# Reading an antibody interface with TrpR YerC/YecD

The starting design is an antibody Fv modelled against TrpR YerC/YecD from Coriobacteriia, with loops from both chains resting on the target.

Target sequence: MTVAGEKNDELGRLLEALCSLETTEEARALLADLCTPREVEDLSQRLEVARMLAAGASYADVSRTTGASSTTVSRVSKCLNGEKGGYRMVLSRLGE

Starting design: VH: QVQLQESGPGLVKPSQTLSLTCSFSGFSLTNPSMAVGWIRQPSGKGLEWLAYILSSDIGYYNPSLKSRLTISKDTSKNQVSLKITSVTAADTAVYFCARLALASFDYWGQGTLVTVSS VL: DIQMTQSTSSLSASVGDRVTITCRASQRIDNLLAWYQQKPGKAVKLLIYYASYLQSGVPSRFSGSGSGTDYTLTISSLQQEDFATYFCQQNDDSTSTFGQGTKLEIK

Co-folded model of the target and the binder:
């Protein structure tokens, strides 16, 4: 039985694992092992909300298309235009 | 590199329908994080947004002009079209198409002048 | 409809000046604001998106700031090529509106 290490070590190892992925099949396998089906659905939904908002979709159309609550849409919108820039970086790469 | 180019009739008579086409390259509307839209500028005046269209064919329109506007796309040809019905002299302007990404128009065409005159 | 107001239609300045151009939204827009530069005979150029992020290829003397309803574009040391008309634009909830523009002229 493995006792969890320090939080920073654990996060760092997760980040390294994510950065090691080279194909969608590798990503699928890791997400399937790390996440419940509901967690994968939630992650997928947030990314789709970000995609639609970046394209200028209305909040109503985003909610209708993705099933996301208004709270989720608002939160993703703030992250999309916020300091961290994770959505912006990924969306710019996937738009290629 | 992202490029957009407008084409239009140059001259249109009052009451006719104005048709504009935006041809673009360097991106595709198969990407759901982008849209293409139209903005116009009457001589000596500011910019007026007209419409934009998503990859899903959902169009959004300037509410003050919505009854006269139709935006459409042909994804396989990398084209977006705008029609404006019942034109008047007030529709004389330079018409731009532009890509919408990250809630902003990041690349614009050079514009095409349309004059409404009898 | 969200109205965007640029209260100054024309502004005179000299090369080397620090210039600020303001834009006010009729309601909160959560930093969904862009700034554009327009010169005669040239394509319109995006400078700033999401109120404060610099578009690729735009000189660092340009910056954006503000929140809620009040937003500014700053040019820290004006260059000859910066004389142009500047527009703000919001795109909250699928409607897009531009400010009236501010023309920056040589003093």
């Amino acid at each position: 039985m493995t006792v969890a290490g320090e939080k920073n070590d654990e996060l760092g190892r997760l980040l390294e694992a994510l950065c090691s992925l080279e194909t969608t099949e590798e990503a699928r396998a890791l997400l399937a092992d790390l996440c419940t089906p509901r967690e994968v659905e939630d992650l997928s939904q947030r990314l789709e909300v970000a995609r639609m908002l970046a394209a200028g979709a209305s909040y109503a159309d985003v909610s209708r298309t993705t099933g996301a609550s208004s709270t989720t849409v608002s939160r993703v919108s703030k992250c999309l235009n916020g300091e961290k820039g994770g959505y912006r970086m990924v969306l710019s790469r996937l738009g290629e | 590199q992202v490029q957009l180019q407008e084409s239009g009739p140059g001259l249109v008579k009052p009451s006719q329908t104005l048709s504009l086409t935006c041809s673009f390259s360097g991106f595709s509307l198969t990407n759901p994080s982008m849209a293409v839209g139209w903005i116009r500028q009457p001589s000596g005046k500011g910019l007026e947004w007209l419409a934009y269209i998503l990859s899903s064919d959902i169009g959004y329109y300037n509410p003050s002009l919505k009854s006269r506007l139709t935006i459409s796309k042909d994804t396989s040809k990398n084209q977006v079209s705008l029609k404006i019905t019942s034109v008047t002299a007030a529709d004389t302007a330079v018409y731009f198409c532009a890509r919408l990404a990250l809630a902003s128009f990041d690349y614009w065409g050079q514009g095409t002048l349309v004059t409404v005159s009898s | 409809d969200i109205q965007m107001t640029q209260s100054t239609s024309s502004l005179s300045a000299s090369v080397g000046d620090r210039v600020t151009i303001t834009c006010r939204a009729s309601q909160r827009i959560d930093n969904l604001l862009a700034w554009y530069q327009q010169k005669p005979g040239k394509a319109v150029k995006l400078l700033i998106y999401y109120a404060s992020y610099l578009q690729s290829g735009v000189p660092s003397r340009f910056s954006g700031s503000g929140s809620g309803t009040d937003y500014t574009l700053t040019i820290s040391s004006l260059q000859q090529e910066d004389f142009a008309t500047y527009f703000c634009q919001q795109n909250d909830d699928s409607t897009s509106t531009f400010g009236q523009g501010t023309k920056l002229e040589i003093k």

Numbering is sequential along each chain. The heavy-chain loops surround target Ala54 to Ser58, where a helix runs into a loop, and reach target Asp61. The light chain meets target Ser58 and Tyr59, plus a second patch around Asn81 and Arg88. Every structure and outcome here is a computational prediction, not an experimental measurement.

## 1. Light-chain Y50D

Light-chain Y50D brings a large predicted loss against the starting design. The original CDR-L2 tyrosine lies against target Leu80, Asn81 and Arg88, whereas the mutant cannot be placed reliably. Aspartate could in principle pair with arginine, but charge seems a poor substitute for the ring's broad surface.

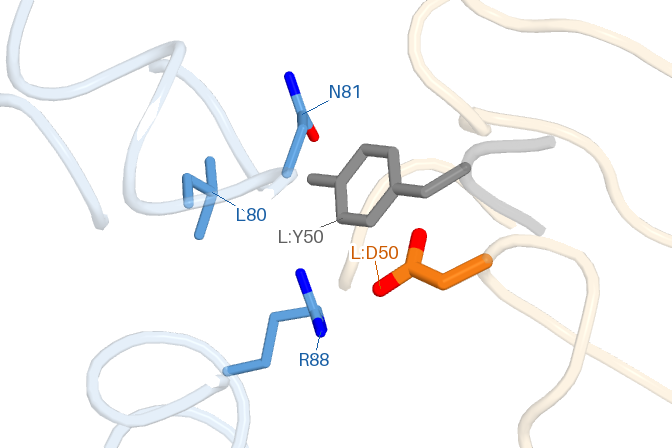
Light-chain Y50D, with the old side chain gray, the new one orange, and target Leu80, Asn81 and Arg88 blue. The close-ups each come from a single predicted structure, whose polar contacts are dashed; a bond that most other predictions lack is treated as absent in the text.

## 2. Heavy-chain L54P+A101S

Heavy-chain L54P+A101S is predicted to diminish binding sharply. The leucine covers target Ala55 and Ala57, and the alanine grazes target Ala54. No dependable pose remains afterward. Proline may remove nonpolar contact or distort CDR-H2, though either mutation could be responsible.

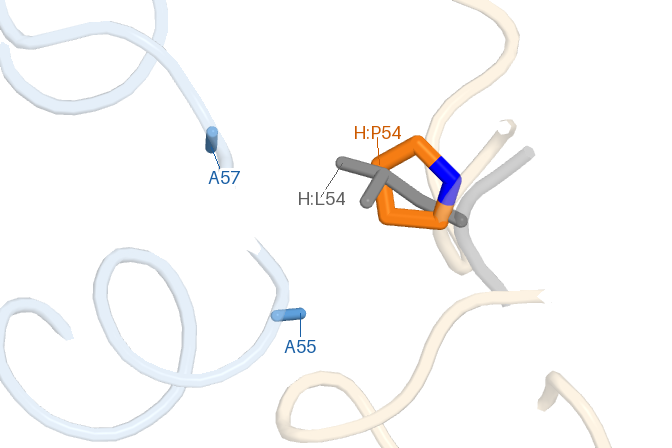
Heavy-chain L54P beside target Ala55 and Ala57.

## 3. Heavy-chain A35F

A large predicted loss follows heavy-chain A35F. This CDR-H1 alanine just reaches target Ala55, and with phenylalanine the binding arrangement becomes uncertain. There is probably too little room for a ring.

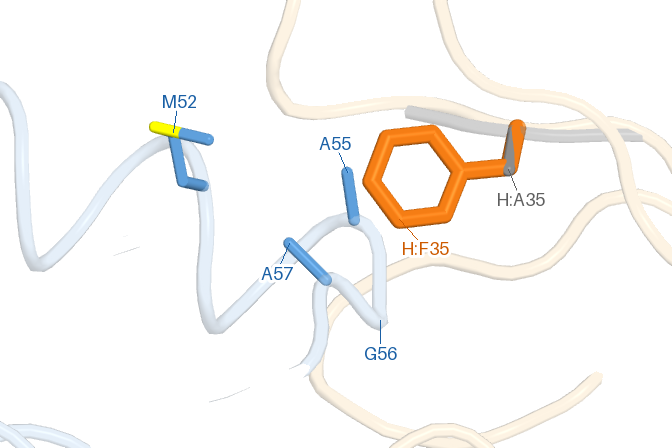
Heavy-chain A35F overlaid on the earlier pose, with target Met52, Ala55, Gly56 and Ala57.

## 4. Light-chain S94T

Light-chain S94T is predicted to diminish binding greatly. The CDR-L3 serine rests against target Ser58, while the threonine design has no trustworthy placement. Threonine keeps the hydroxyl but adds a methyl group, which may crowd the target loop.

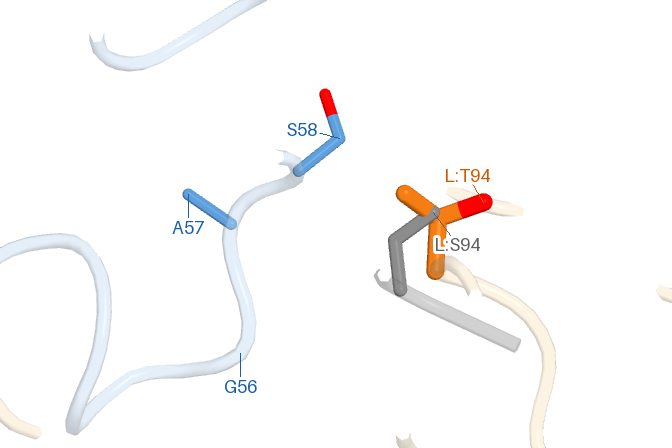
Light-chain S94T near target Gly56, Ala57 and Ser58.

## 5. Heavy-chain Y52T+L102Y

Heavy-chain Y52T+L102Y gives a large predicted loss. Heavy-chain Tyr52 lies on target Gly56 and hydrogen-bonds to its backbone. Heavy-chain Leu102 contacts target Arg88 and shares a backbone hydrogen bond with target Ala54. The new contacts are uncertain: threonine may be too short, the incoming tyrosine too bulky, or both.

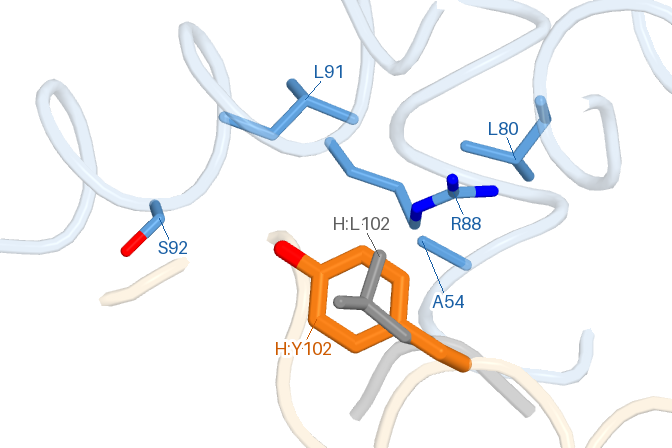
Heavy-chain L102Y among target Ala54, Leu80, Arg88, Leu91 and Ser92.

## 6. Heavy-chain I58N+A101L

With heavy-chain I58N+A101L, the predicted loss is large. The isoleucine leans on target Asp61 and the alanine skims target Ala54, but the mutant finds no convincing fit. Asparagine offers less nonpolar surface and leucine might crowd CDR-H3; the pair cannot distinguish these effects.

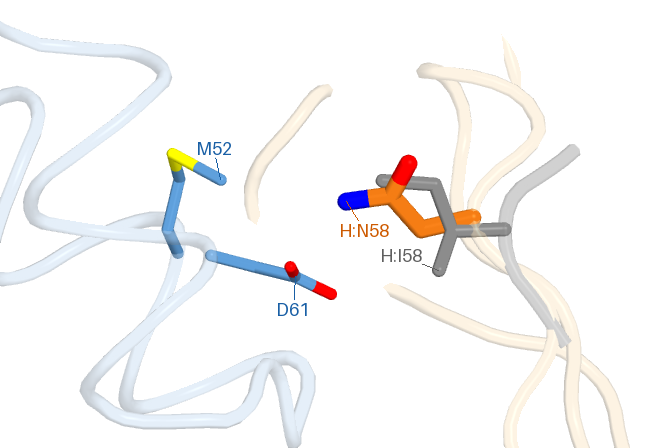
Heavy-chain I58N with target Met52 and Asp61.

## 7. Heavy-chain N31W+Y60M

Heavy-chain N31W+Y60M is predicted to diminish binding severely. The asparagine contacts target Gly95. The tyrosine covers target Ala57 and Ser58, hydrogen-bonding to the Ser58 backbone and to target Asp61. The mutant's pose is unresolved. Methionine lacks tyrosine's hydroxyl, a plausible cost, but the bulky tryptophan may also contribute.

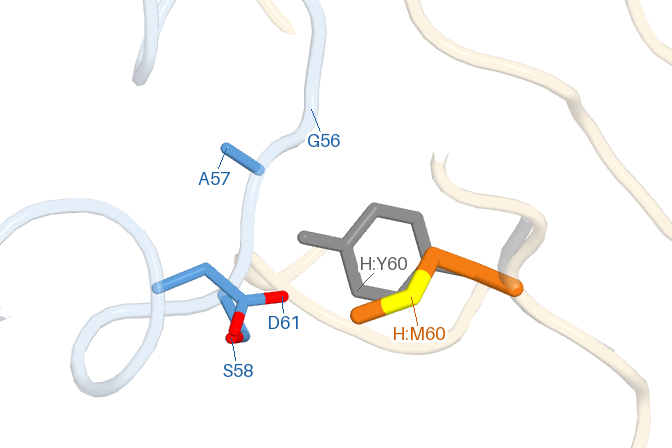
Heavy-chain Y60M overlaid on the earlier pose, with target Gly56, Ala57, Ser58 and Asp61.

## 8. Heavy-chain M34G + light-chain D93L

Heavy-chain M34G + light-chain D93L produces a large predicted loss. The methionine only brushes target Ala55 and Gly95, while the aspartate contacts target Tyr59 and hydrogen-bonds to its backbone. No reliable complex emerges. Glycine could loosen CDR-H1, and leucine's side chain cannot hydrogen-bond, so either may matter. The starting design remains the best design so far.

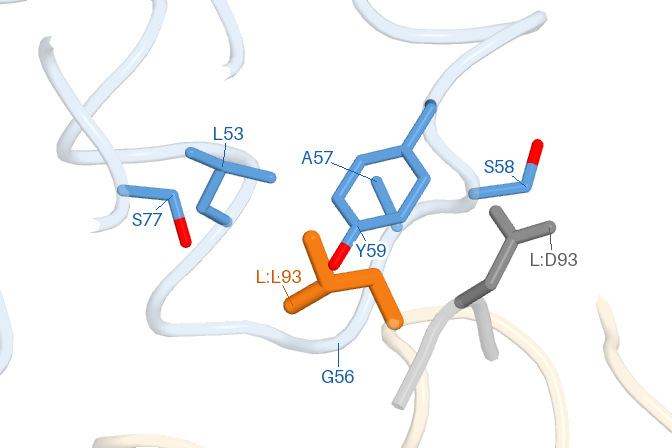
Light-chain D93L overlaid on the earlier pose, with target residues including Ser58 and Tyr59.

## 9. Heavy-chain L100I

Heavy-chain L100I is predicted to boost binding. Both side chains rest on target Ala55, but heavy-chain Ala35 now settles against that residue too. Isoleucine branches closer to the backbone, which may give a snugger fit around the target's small methyl group. This becomes the best design so far.

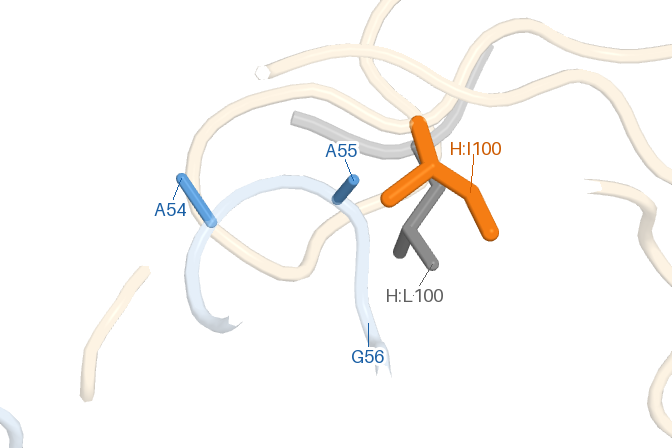
Heavy-chain L100I beside target Ala54, Ala55 and Gly56.

## 10. Light-chain S94G

Adding light-chain S94G yields a predicted gain. Serine sits against target Ser58, whereas glycine only skims target Gly56 to Ser58. Elsewhere, light-chain Asp92 closes against target Tyr59, and heavy-chain Asn31 hydrogen-bonds to the target Gly95 backbone as heavy-chain Met34 loses contact there.

Read alongside threonine, this suggests that less bulk lets neighboring residues seat better, although glycine's flexibility may also help. The mutation is carried forward with heavy-chain L100I.

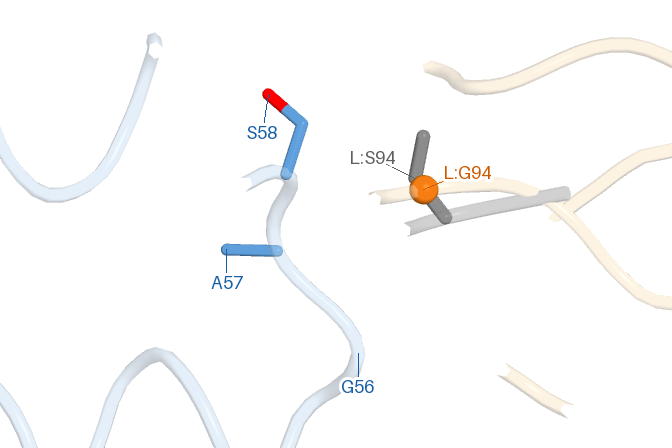
Light-chain S94G near target Gly56, Ala57 and Ser58.

## 11. Heavy-chain I58L

Heavy-chain I58L leaves predicted binding essentially unchanged. Either isomer leans on target Asp61, and heavy-chain Met34 regains contact with target Gly95. The position apparently tolerates a different shape of similar size and chemistry. The best design so far keeps isoleucine.

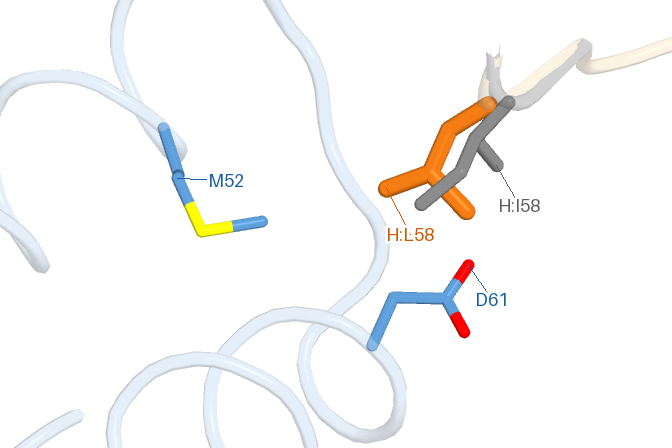
Heavy-chain I58L with target Met52 and Asp61.

## 12. Heavy-chain A101I + light-chain Y49E

Heavy-chain A101I + light-chain Y49E is predicted to diminish binding sharply. The alanine grazes target Ala54 and the framework tyrosine grazes target Arg88; the mutant's placement is unreliable. Such light contacts do not explain the loss. Each substitution of heavy-chain Ala101 has accompanied a large predicted loss, but always with a second mutation.

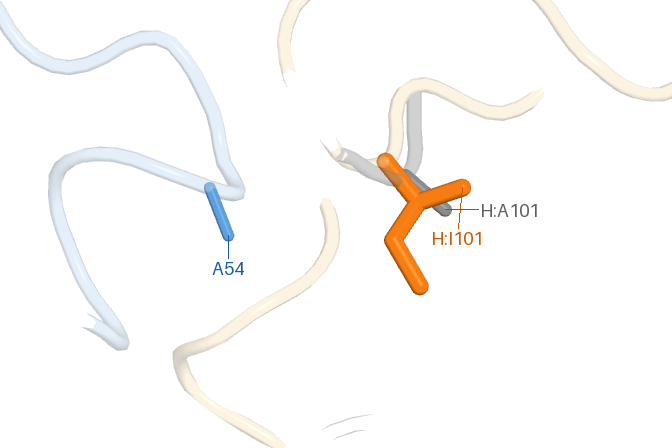
Heavy-chain A101I beside target Ala54.

## 13. Heavy-chain L102S + light-chain Y53F

Heavy-chain L102S + light-chain Y53F gives a predicted loss. Serine preserves the backbone hydrogen bond with target Ala54 but gives up leucine's contact with target Arg88. Phenylalanine stays against Arg88, yet loses tyrosine's packing against target Asn81 and its hydrogen bonds to the backbone of target Asn81, Gly82 and Glu83.

Light-chain Asp92 also releases target Tyr59, and heavy-chain Asn31 loses its bond to target Gly95. New contacts, from heavy-chain Met34 to Gly95 and light-chain Leu32 to Asn81, apparently cannot compensate. Neither mutation can be blamed alone.

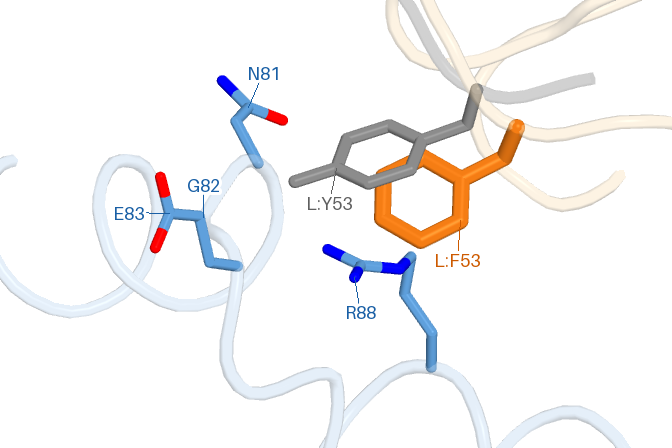
Light-chain Y53F with target Asn81, Gly82, Glu83 and Arg88.

## 14. Heavy-chain M34L + light-chain D92Y

Heavy-chain M34L + light-chain D92Y is predicted to boost binding. Leucine, like methionine, just reaches target Ala55. The new tyrosine keeps aspartate's contact with target Tyr59 without its hydrogen bond, and heavy-chain Asn31 loses its bond to target Gly95. Contact between aromatic rings may outweigh those bonds, or leucine may steady CDR-H1. Both mutations join the best design so far.

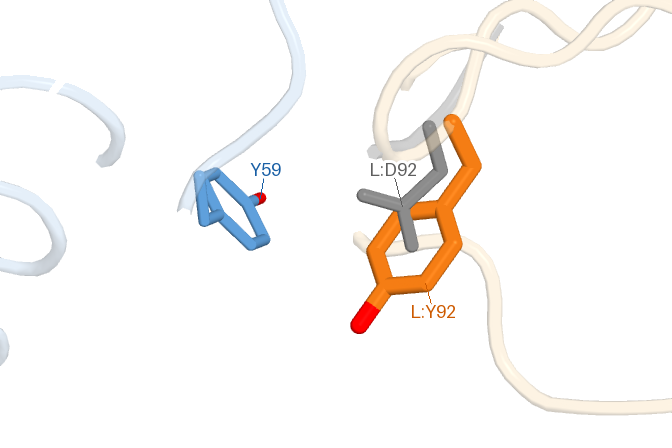
Light-chain D92Y beside target Tyr59.

## 15. Heavy-chain Y60V

Heavy-chain Y60V results in a predicted loss. Tyrosine spans target Ala57, Ser58 and Asp61, hydrogen-bonding to the last two, while valine makes no lasting target contact. Together with the methionine design, this suggests that the ring's reach and hydroxyl suit this spot. Tyrosine stays.

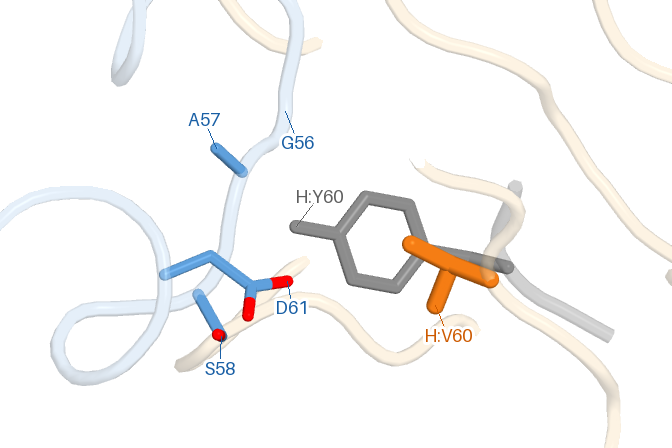
Heavy-chain Y60V near target Gly56, Ala57, Ser58 and Asp61.

## What this target wants from a binder

Design 14 is the best overall, a large predicted gain over the start. It carries heavy-chain M34L+L100I and light-chain D92Y+S94G.

Final design: VH: QVQLQESGPGLVKPSQTLSLTCSFSGFSLTNPSLAVGWIRQPSGKGLEWLAYILSSDIGYYNPSLKSRLTISKDTSKNQVSLKITSVTAADTAVYFCARIALASFDYWGQGTLVTVSS VL: DIQMTQSTSSLSASVGDRVTITCRASQRIDNLLAWYQQKPGKAVKLLIYYASYLQSGVPSRFSGSGSGTDYTLTISSLQQEDFATYFCQQNYDGTSTFGQGTKLEIK

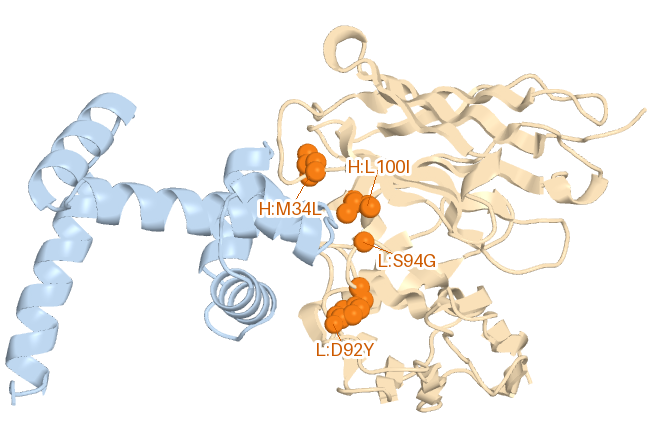
The final complex, with the target pale blue, the binder pale orange, and side chains differing from the start as orange spheres.

The predictions favor a close nonpolar fit around target Ala55, supplied by heavy-chain Ala35, Leu54 and Ile100, while the backbones of heavy-chain Leu102 and Ala103 bond to target Ala54. Tyrosines carry much of the rest: heavy-chain Tyr52 and Tyr60 along target Gly56 to Asp61, and light-chain Tyr50 and Tyr53 around target Asn81 and Arg88. Near target Tyr59, the favored light-chain combination is aromatic Tyr92, hydrogen-bonding Asp93 and tiny Gly94. Heavy-chain position 58 accepts isoleucine or leucine.

The predictions argue most clearly against added bulk at heavy-chain 35 or light-chain 94, and against short replacements for light-chain Tyr50 or heavy-chain Tyr60. Preferences drawn only from paired mutations, including keeping alanine at heavy-chain 101, remain tentative.